Nanobody variants against a Bacillota glutaredoxin domain-containing protein

Target sequence: MNKVEIYSSDTCGYCQEAKSFFRENNVEYIEHNISKDMEARKELMKKGYMSVPVIVINEEEIVGFNKEKIASALNL

Starting nanobody (VHH): QVQLQESGGGLVQAGGSLRLSCTTSGFTSGITSVSWFRQAPGEEREFVGAIDVGSGSTYYADSVKGRFTISRDNAKNTFYLQMNSLKTEDTAVYYCAAVARIEGSRNPGNYERYWGQGTQVTVSS

Backbone model:
Amino acid sequence: MNKVEIYSSDTCGYCQEAKSFFRENNVEYIEHNISKDMEARKELMKKGYMSVPVIVINEEEIVGFNKEKIASALNL
Amino acid sequence: QVQLQESGGGLVQAGGSLRLSCTTSGFTSGITSVSWFRQAPGEEREFVGAIDVGSGSTYYADSVKGRFTISRDNAKNTFYLQMNSLKTEDTAVYYCAAVARIEGSRNPGNYERYWGQGTQVTVSS
């Protein structure tokens, strides 16, 4: 089982594409929406990222919807 | 090839100041943000602060807020970390990192974080 988290916002098209990719591949994920959750925004900024999406798979941080890296980290 | 190079580290007495530089090259698709991290021996790498290149907005870790300032030069290829009122606990290797669109990618959502090699800052009492 992979631990999958996504940092997202309300106005982020690539975040929606990433979530659709997870659903299509039956990947469970935890969403941290920085538009609604200030603590999630602070966590993201402490990681050094100022934009979304940022996807964390088994502690590997992937910037943006990099489909190739995400699929590789998920063994797809 | 993209490259980040830190400079300006050294030995300074507590209460003193240093300015670190992060010189960027090869980022033809542009840099979206630059951040500074530090790592003391035996510790995890720790966030120091960041700047959003587009807006100029900055964000700092609580431990350095009010003492450290991030800025960018007029040529837009060098970012600075001004460190004032230095304490012995600021002793660490300091790294800059840039988030930028992957060069040559046709997917506008493909970004990566690139790291410099680090520069040593030692604060003596």

The site on the glutaredoxin domain-containing protein includes a helix end and loop spanning Met45 to Ser51, a strand carrying Glu61 and Val63, the loop and helix from Gly64 to Lys69, and helical Tyr14. The nanobody's framework, CDR1 and CDR2 meet the first stretch, while CDR3 covers target Tyr49 and the remaining segments. All structures and binding effects here are computed, and none is measured. Numbering is sequential along each chain, and residues below are the binder's unless marked as the target's.

1. Given p.Asp52Phe and p.Ser57Gly in CDR2, the variant is expected to fall far short of the starting design in binding. Asp52 originally rests against target Met50, which Ser57 only grazes; the variant cannot be placed reliably. A bulky ring may crowd the methionine, or glycine may loosen the loop.

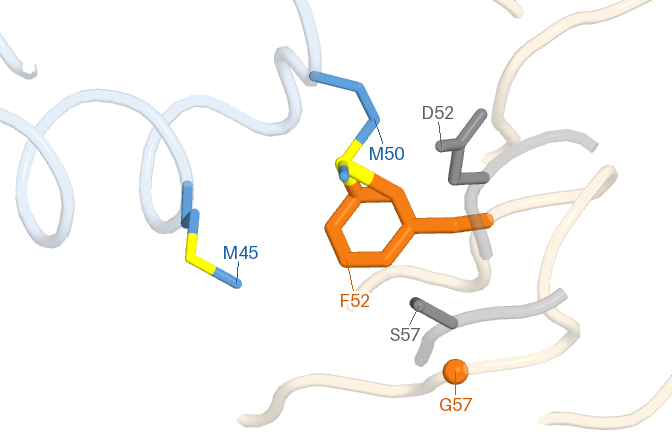
Close-up of p.Asp52Phe and p.Ser57Gly with target Met45 and Met50, showing old side chains in gray, new ones in orange and target residues in blue. Dashes in these pictures mark polar contacts in a single prediction; the discussion ignores those that don't recur across predictions.

2. Note: p.Ser33Tyr, p.Ala50Ser, p.Val99Gln and p.Arg113Leu, spread over all three CDRs, are expected to weaken the complex greatly. Before mutation, Ser33 and Ala50 lie against target Met50, and Val99 against target Tyr49. Arg113 links target Lys47, Tyr49 and Glu61 through polar bonds that leucine's side chain cannot make. No dependable binding mode emerges, and no single mutation can be blamed.

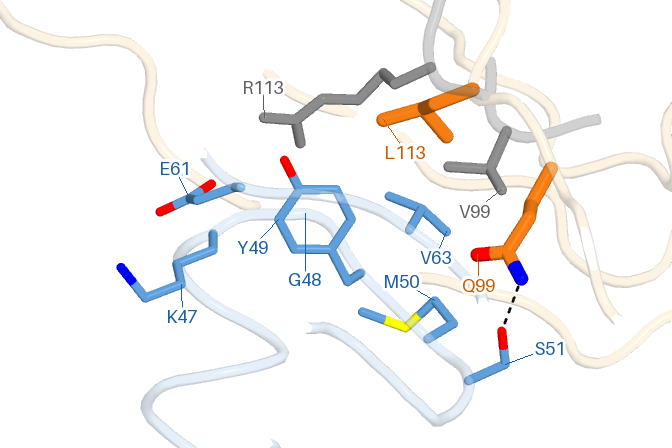
Mutations p.Arg113Leu and p.Val99Gln with target residues including Lys47, Tyr49 and Glu61.

3. Looking at p.Asp52Asn in CDR2 today. Predicted call: binding stays about the same. Asparagine leans on target Met50 as aspartate does, suggesting that this contact does not need the negative charge. Asp52 stays.

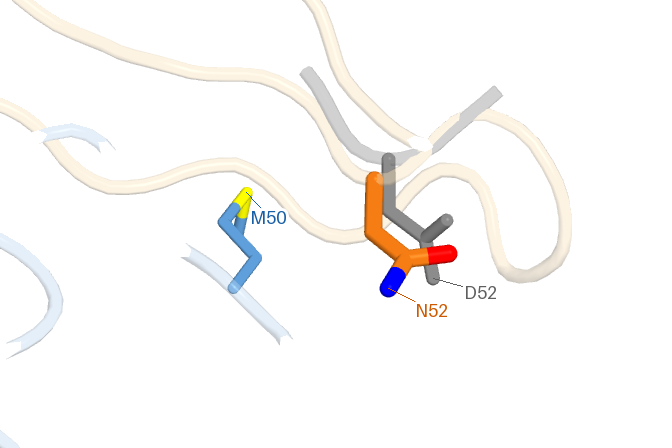
Mutation p.Asp52Asn beside target Met50.

4. The CDR3 variant p.Gly109Asn is set against the starting design, and its predicted binding is indistinguishable. Gly109 makes a backbone-to-backbone hydrogen bond with target Phe65. Asparagine also bonds to that backbone and fits against target Tyr14, Gly64 and Phe65, while Ser35 gains a hydrogen bond to the backbone of target Gly48. The added contacts bring no evident benefit, and glycine stays.

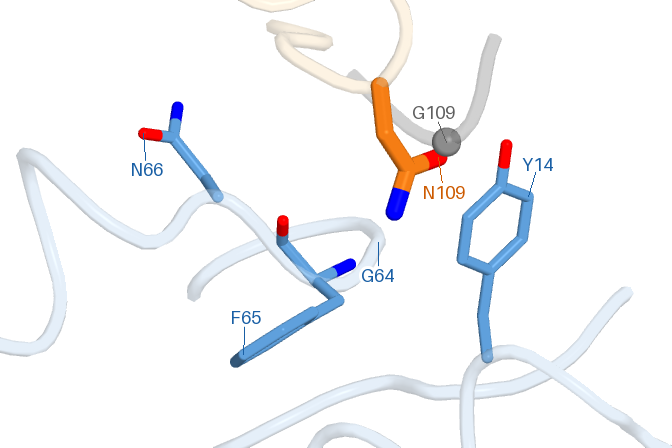
Mutation p.Gly109Asn with target Tyr14, Gly64, Phe65 and Asn66.

5. Given p.Gly109Ile and p.Glu112Leu in CDR3, binding is expected to fall well below that of the starting design. The variant has no convincing placement. Leucine cannot reproduce the salt bridge from Glu112 to target Lys69, and branched isoleucine may distort the backbone where Gly109 bonds to target Phe65. Either could account for the large loss.

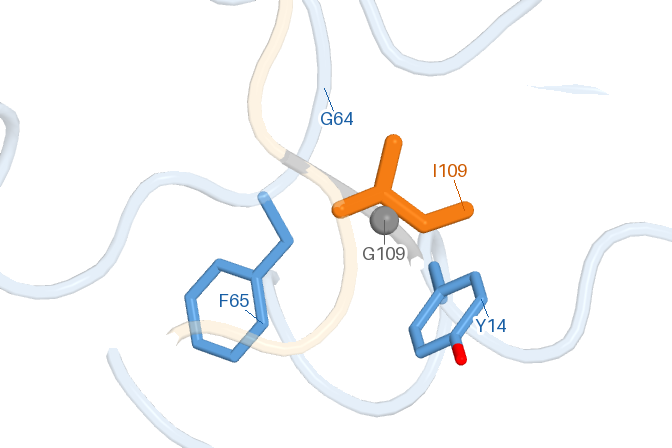
Mutation p.Gly109Ile with target Tyr14, Gly64 and Phe65.

6. Note: p.Arg113Ile in CDR3 is expected to weaken the complex severely. Arginine hydrogen-bonds to the backbone of target Lys47, both lies against and hydrogen-bonds to target Tyr49, and forms a salt bridge with target Glu61. Isoleucine lacks its reach, charge and donor groups. This mutation alone leaves the binding mode uncertain, which points to Arg113 as an anchor.

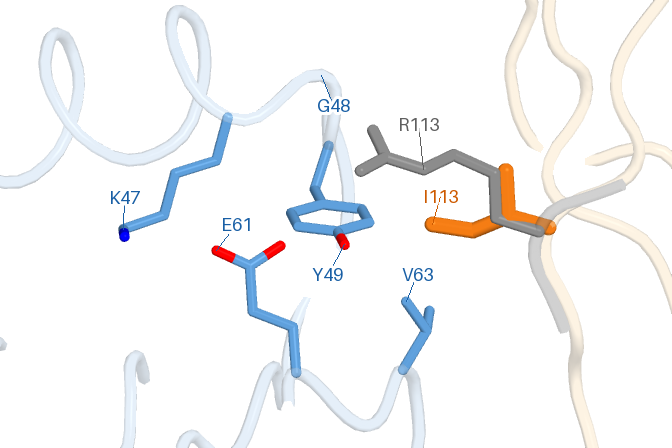
Mutation p.Arg113Ile with target residues including Lys47, Tyr49 and Glu61.

7. Looking at p.Ser35Ile in CDR1 with p.Val99Ile, p.Tyr111His and p.Arg113Gly in CDR3. Predicted call: sharply reduced binding. In the starting design, Ser35 brushes target Gly48, Val99 meets target Tyr49 and Tyr111 covers target Val63. The variant yields no trustworthy complex. Losing the arginine is a plausible cause, leaving the other mutations' effects unknown.

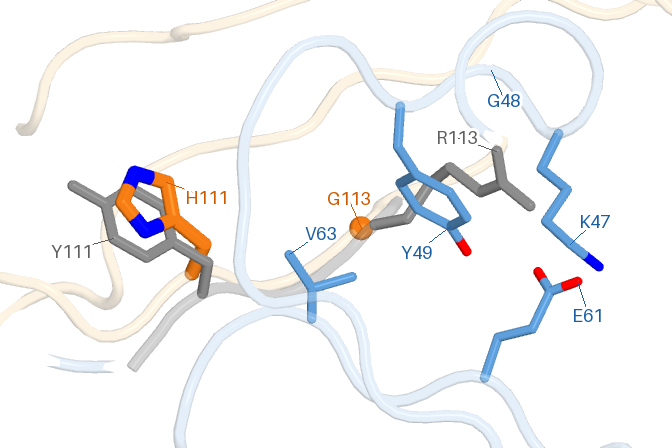
Mutations p.Arg113Gly and p.Tyr111His, with the variant laid onto the earlier design's pose, near target Tyr49, Glu61 and Val63.

8. The variant with p.Ser33Trp, p.Ile51Asp, p.Tyr111Met and p.Arg113Thr is set against the starting design, and its predicted binding is far inferior. Its position on the target is unresolved. Threonine cannot replace the arginine's salt bridge, and tryptophan may crowd target Met50. The changes at Ile51, which skims that methionine, and Tyr111, over target Val63, cannot be judged separately.

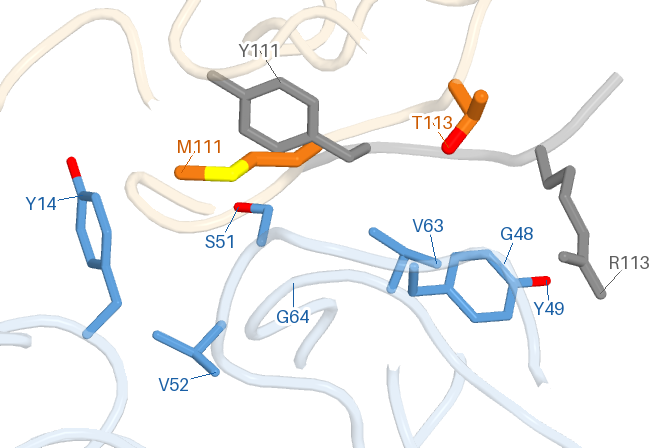
Mutations p.Arg113Thr and p.Tyr111Met with target residues including Tyr49, Ser51 and Val63.

9. Given p.Val99Met and p.Gly109Leu in CDR3, the variant is expected to bind less well than the starting design. Met99 reaches target Val63 as well as Tyr49, while Leu109 trades the bond to target Phe65 for contact with target Tyr14. Ser35 and Asn107 gain hydrogen bonds to the target backbone, and Tyr59 replaces Asp52 against target Met50. However, Arg113 loses its hydrogen bond to target Tyr49 and its salt bridge, which may outweigh those gains.

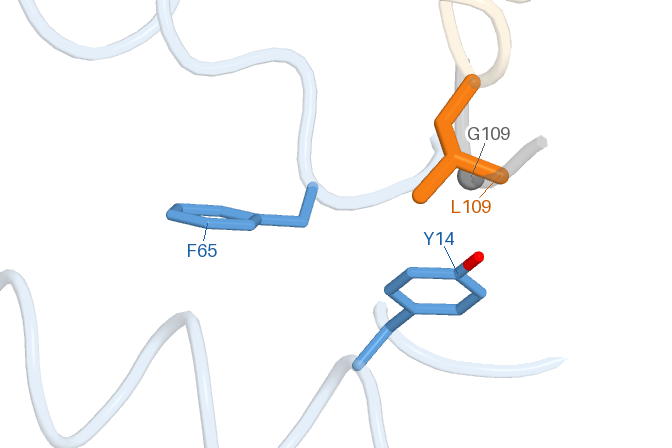
Mutation p.Gly109Leu with target Tyr14 and Phe65.

10. Note: p.Ile51Glu in CDR2 and p.Gly109Glu in CDR3 are expected to leave the strength of the complex about unchanged. Position 51 remains at the fringe of target Met50. Glu109 gives up the backbone hydrogen bond but settles against target Tyr14 and Phe65, possibly an even exchange. Neither mutation is kept.

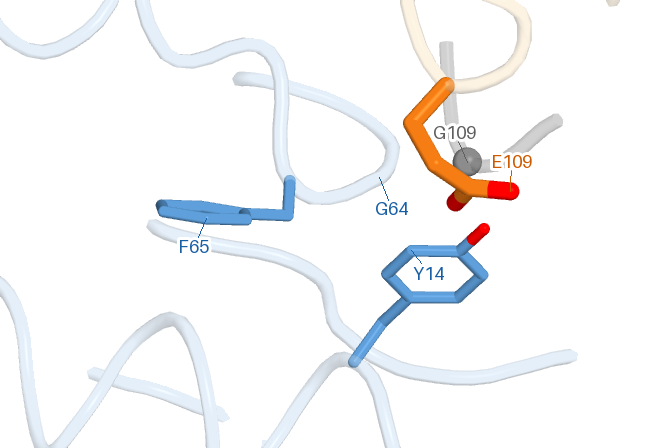
Mutation p.Gly109Glu with target Tyr14, Gly64 and Phe65.

11. Today's variant combines p.Asp52Val in CDR2 with p.Val99Ser, p.Pro108Leu and p.Asn110Asp in CDR3. Predicted call: much weaker binding. The original residues contact target Met50, Tyr49, Tyr14 and Asn66, respectively; their replacements give no reliable arrangement. Serine offers less hydrophobic surface, and removing proline may relax the loop, but the cause is not isolated.

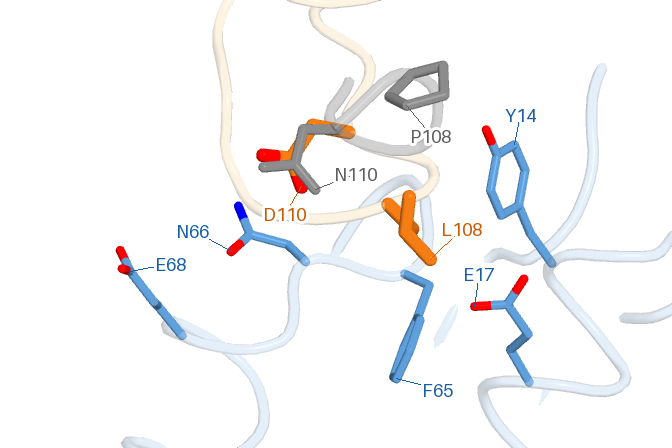
Mutations p.Asn110Asp and p.Pro108Leu with target residues including Tyr14, Asn66 and Glu68.

12. The variant with p.Tyr59Met in CDR2 and p.Tyr111Lys in CDR3 is set against the starting design, and its predicted binding is far superior. Where tyrosine meets target Met45, flexible Met59 meets both target Met45 and Met50, perhaps fitting this hydrophobic patch more closely. Lys111 keeps the contact with target Val63, although Gly109 loses its backbone bond. The credit cannot be divided, and both mutations carry forward in the best design so far.

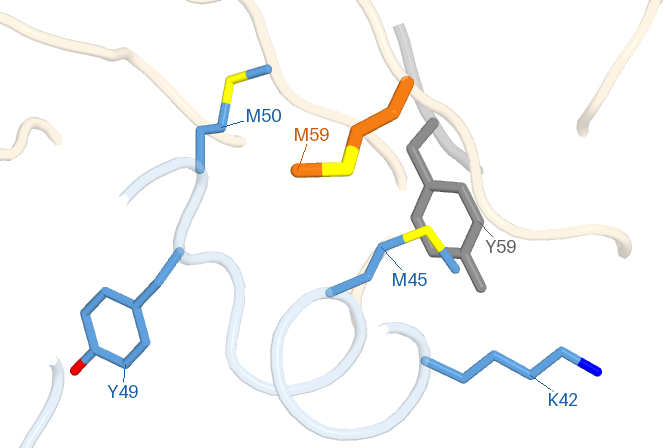
Mutation p.Tyr59Met with target Lys42, Met45, Tyr49 and Met50.

13. Given p.Gly104Asn in CDR3, the variant is expected to roughly equal the best design so far in binding. Neither residue holds a steady contact with the target here, consistent with the neutral result. Variant 12 stands.

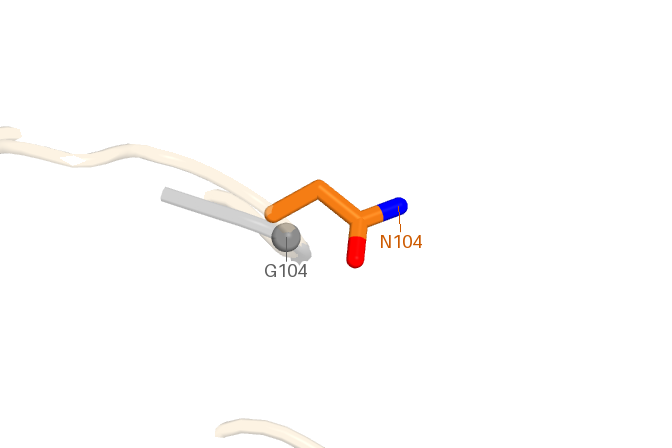
Mutation p.Gly104Asn, with no target residue close enough to draw.

14. Note: p.Asn107Tyr and p.Glu112Tyr in CDR3 are expected to make the complex much weaker than that of variant 12. Position 107 moves from glancing contact with target Tyr14 and Phe65 to rest on target Glu68. Tyr112 loses the salt bridge to target Lys69 and finds no steady partner. As in variant 5, the lost charge pair is a suspect, though both variants carry a second mutation.

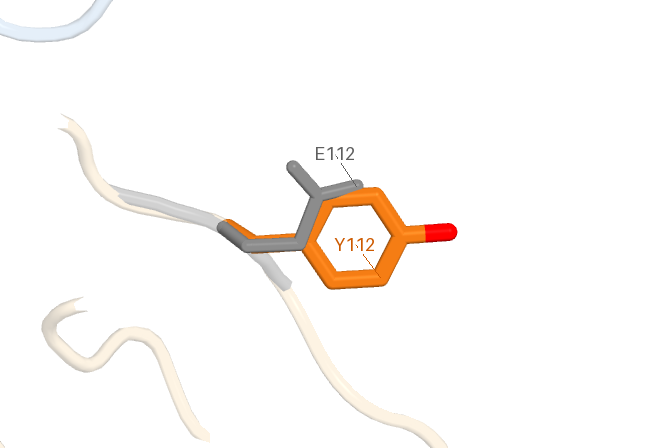
Mutation p.Glu112Tyr, with the old binder laid onto the new pose and no target residue close enough to draw.

15. Looking at p.Val99Leu in CDR3 today. Predicted call: enhances binding over variant 12. The longer hydrophobic side chain keeps target Tyr49 and also reaches target Val63. Asn107 gains contact with target Tyr14, and Asn107 and Asn110 hydrogen-bond to the backbones of target Phe65 and Asn66, respectively. These gains appear to outweigh Ser33 leaving target Met50 and Phe37 leaving target Gly48. This becomes the best design so far.

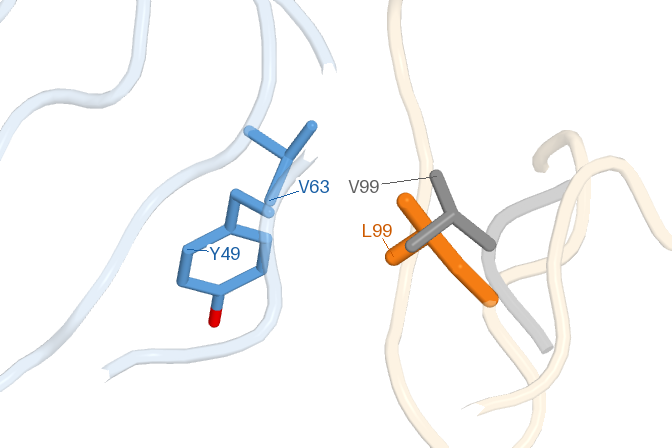
Mutation p.Val99Leu with target Tyr49 and Val63.

16. The CDR3 variant with p.Asn107Ser and p.Asn110Gly is set against variant 15, and its computed binding is about the same. Position 107 leaves target Tyr14 and Phe65 for target Asn66 and Lys67, hydrogen-bonding to the latter's backbone. Gly110 gives up the bond to target Asn66 and only skims the surface. Gains and losses may cancel, and the pair is not adopted here.

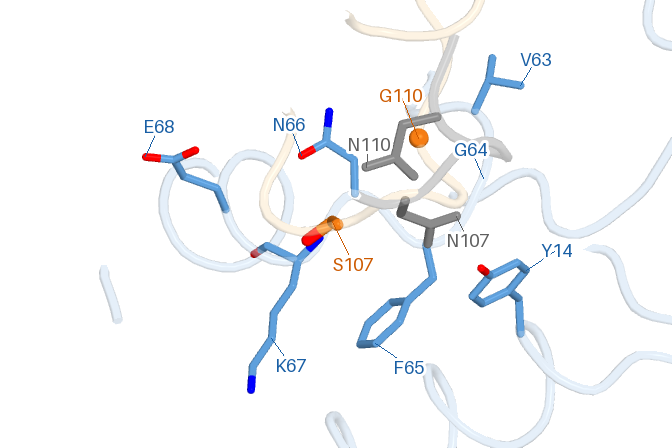
Mutations p.Asn107Ser and p.Asn110Gly with target Tyr14 and Val63 through Glu68.

17. Given p.Leu99Val, p.Gly104Asn, p.Asn107Ser and p.Asn110Gly in CDR3, the variant is expected to surpass variant 15 in binding. Val99 keeps target Tyr49 but releases target Val63, and Gly110 again gives up its bond to target Asn66. Asn104 now hydrogen-bonds to target Glu68. Ser107 shifts from target Tyr14 and Phe65 to bond with target Asn66 and the backbones of target Lys67 and Glu68. Ser33, Phe37 and Gly109 recover their starting contacts. Reversing a favorable mutation while adding previously neutral ones thus gives a gain, suggesting that these loop positions act together. All four mutations are kept.

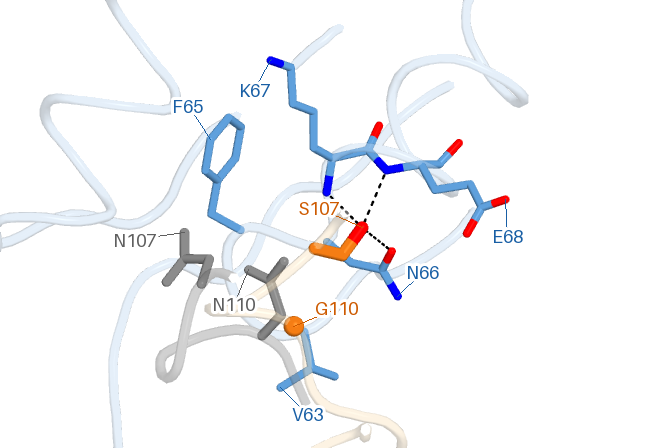
Mutations p.Asn107Ser and p.Asn110Gly, with the old binder laid onto the new pose, near target Asn66, Lys67 and Glu68.

Variant 17 is the best overall, with a confidently modelled interface and predicted binding far better than at the start. It carries p.Tyr59Met, p.Gly104Asn, p.Asn107Ser, p.Asn110Gly and p.Tyr111Lys.

Final sequence: QVQLQESGGGLVQAGGSLRLSCTTSGFTSGITSVSWFRQAPGEEREFVGAIDVGSGSTMYADSVKGRFTISRDNAKNTFYLQMNSLKTEDTAVYYCAAVARIENSRSPGGKERYWGQGTQVTVSS

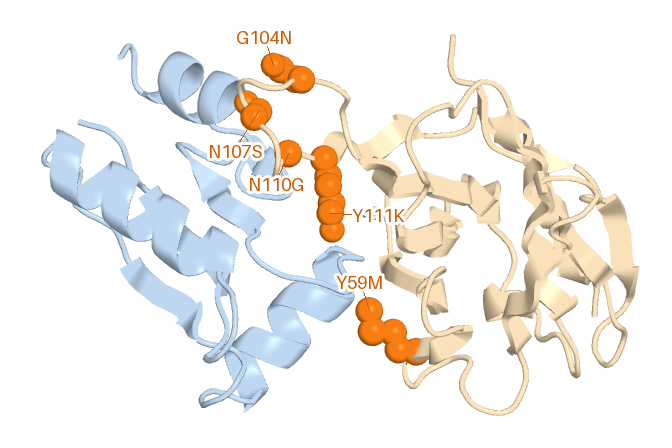
The whole final complex, with the target in pale blue, the binder in pale orange and side chains that differ from the start as orange spheres.

Against this target, the predictions favor Arg113 as a long, positive anchor joining target Lys47, Tyr49 and Glu61. Beside it, they favor an aliphatic residue at 99, valine or leucine depending on the rest of CDR3. Around target Met45 to Met50, the preferred design uses framework Phe37 and Phe47, compact side chains at 33, 50 and 52, and flexible Met59. That methionine is favored together with Lys111, which in the final model hydrogen-bonds to target Ser51 and pairs backbones with target Val63.

Along target Asn66 to Lys69, the predictions favor polar partners: Asn104 and Ser107 for hydrogen bonds, in combination with Gly110 and Val99. The final model also has salt bridges from Arg106 to target Glu68 and from Glu112 to target Lys69. Position 109 accommodates glycine, asparagine or glutamate.

The clearest change to avoid is replacing Arg113. On the weaker evidence of combined mutations, the predictions also disfavor removing the charge at 112, placing aromatic bulk at 33 or 52, and putting isoleucine or leucine at 109.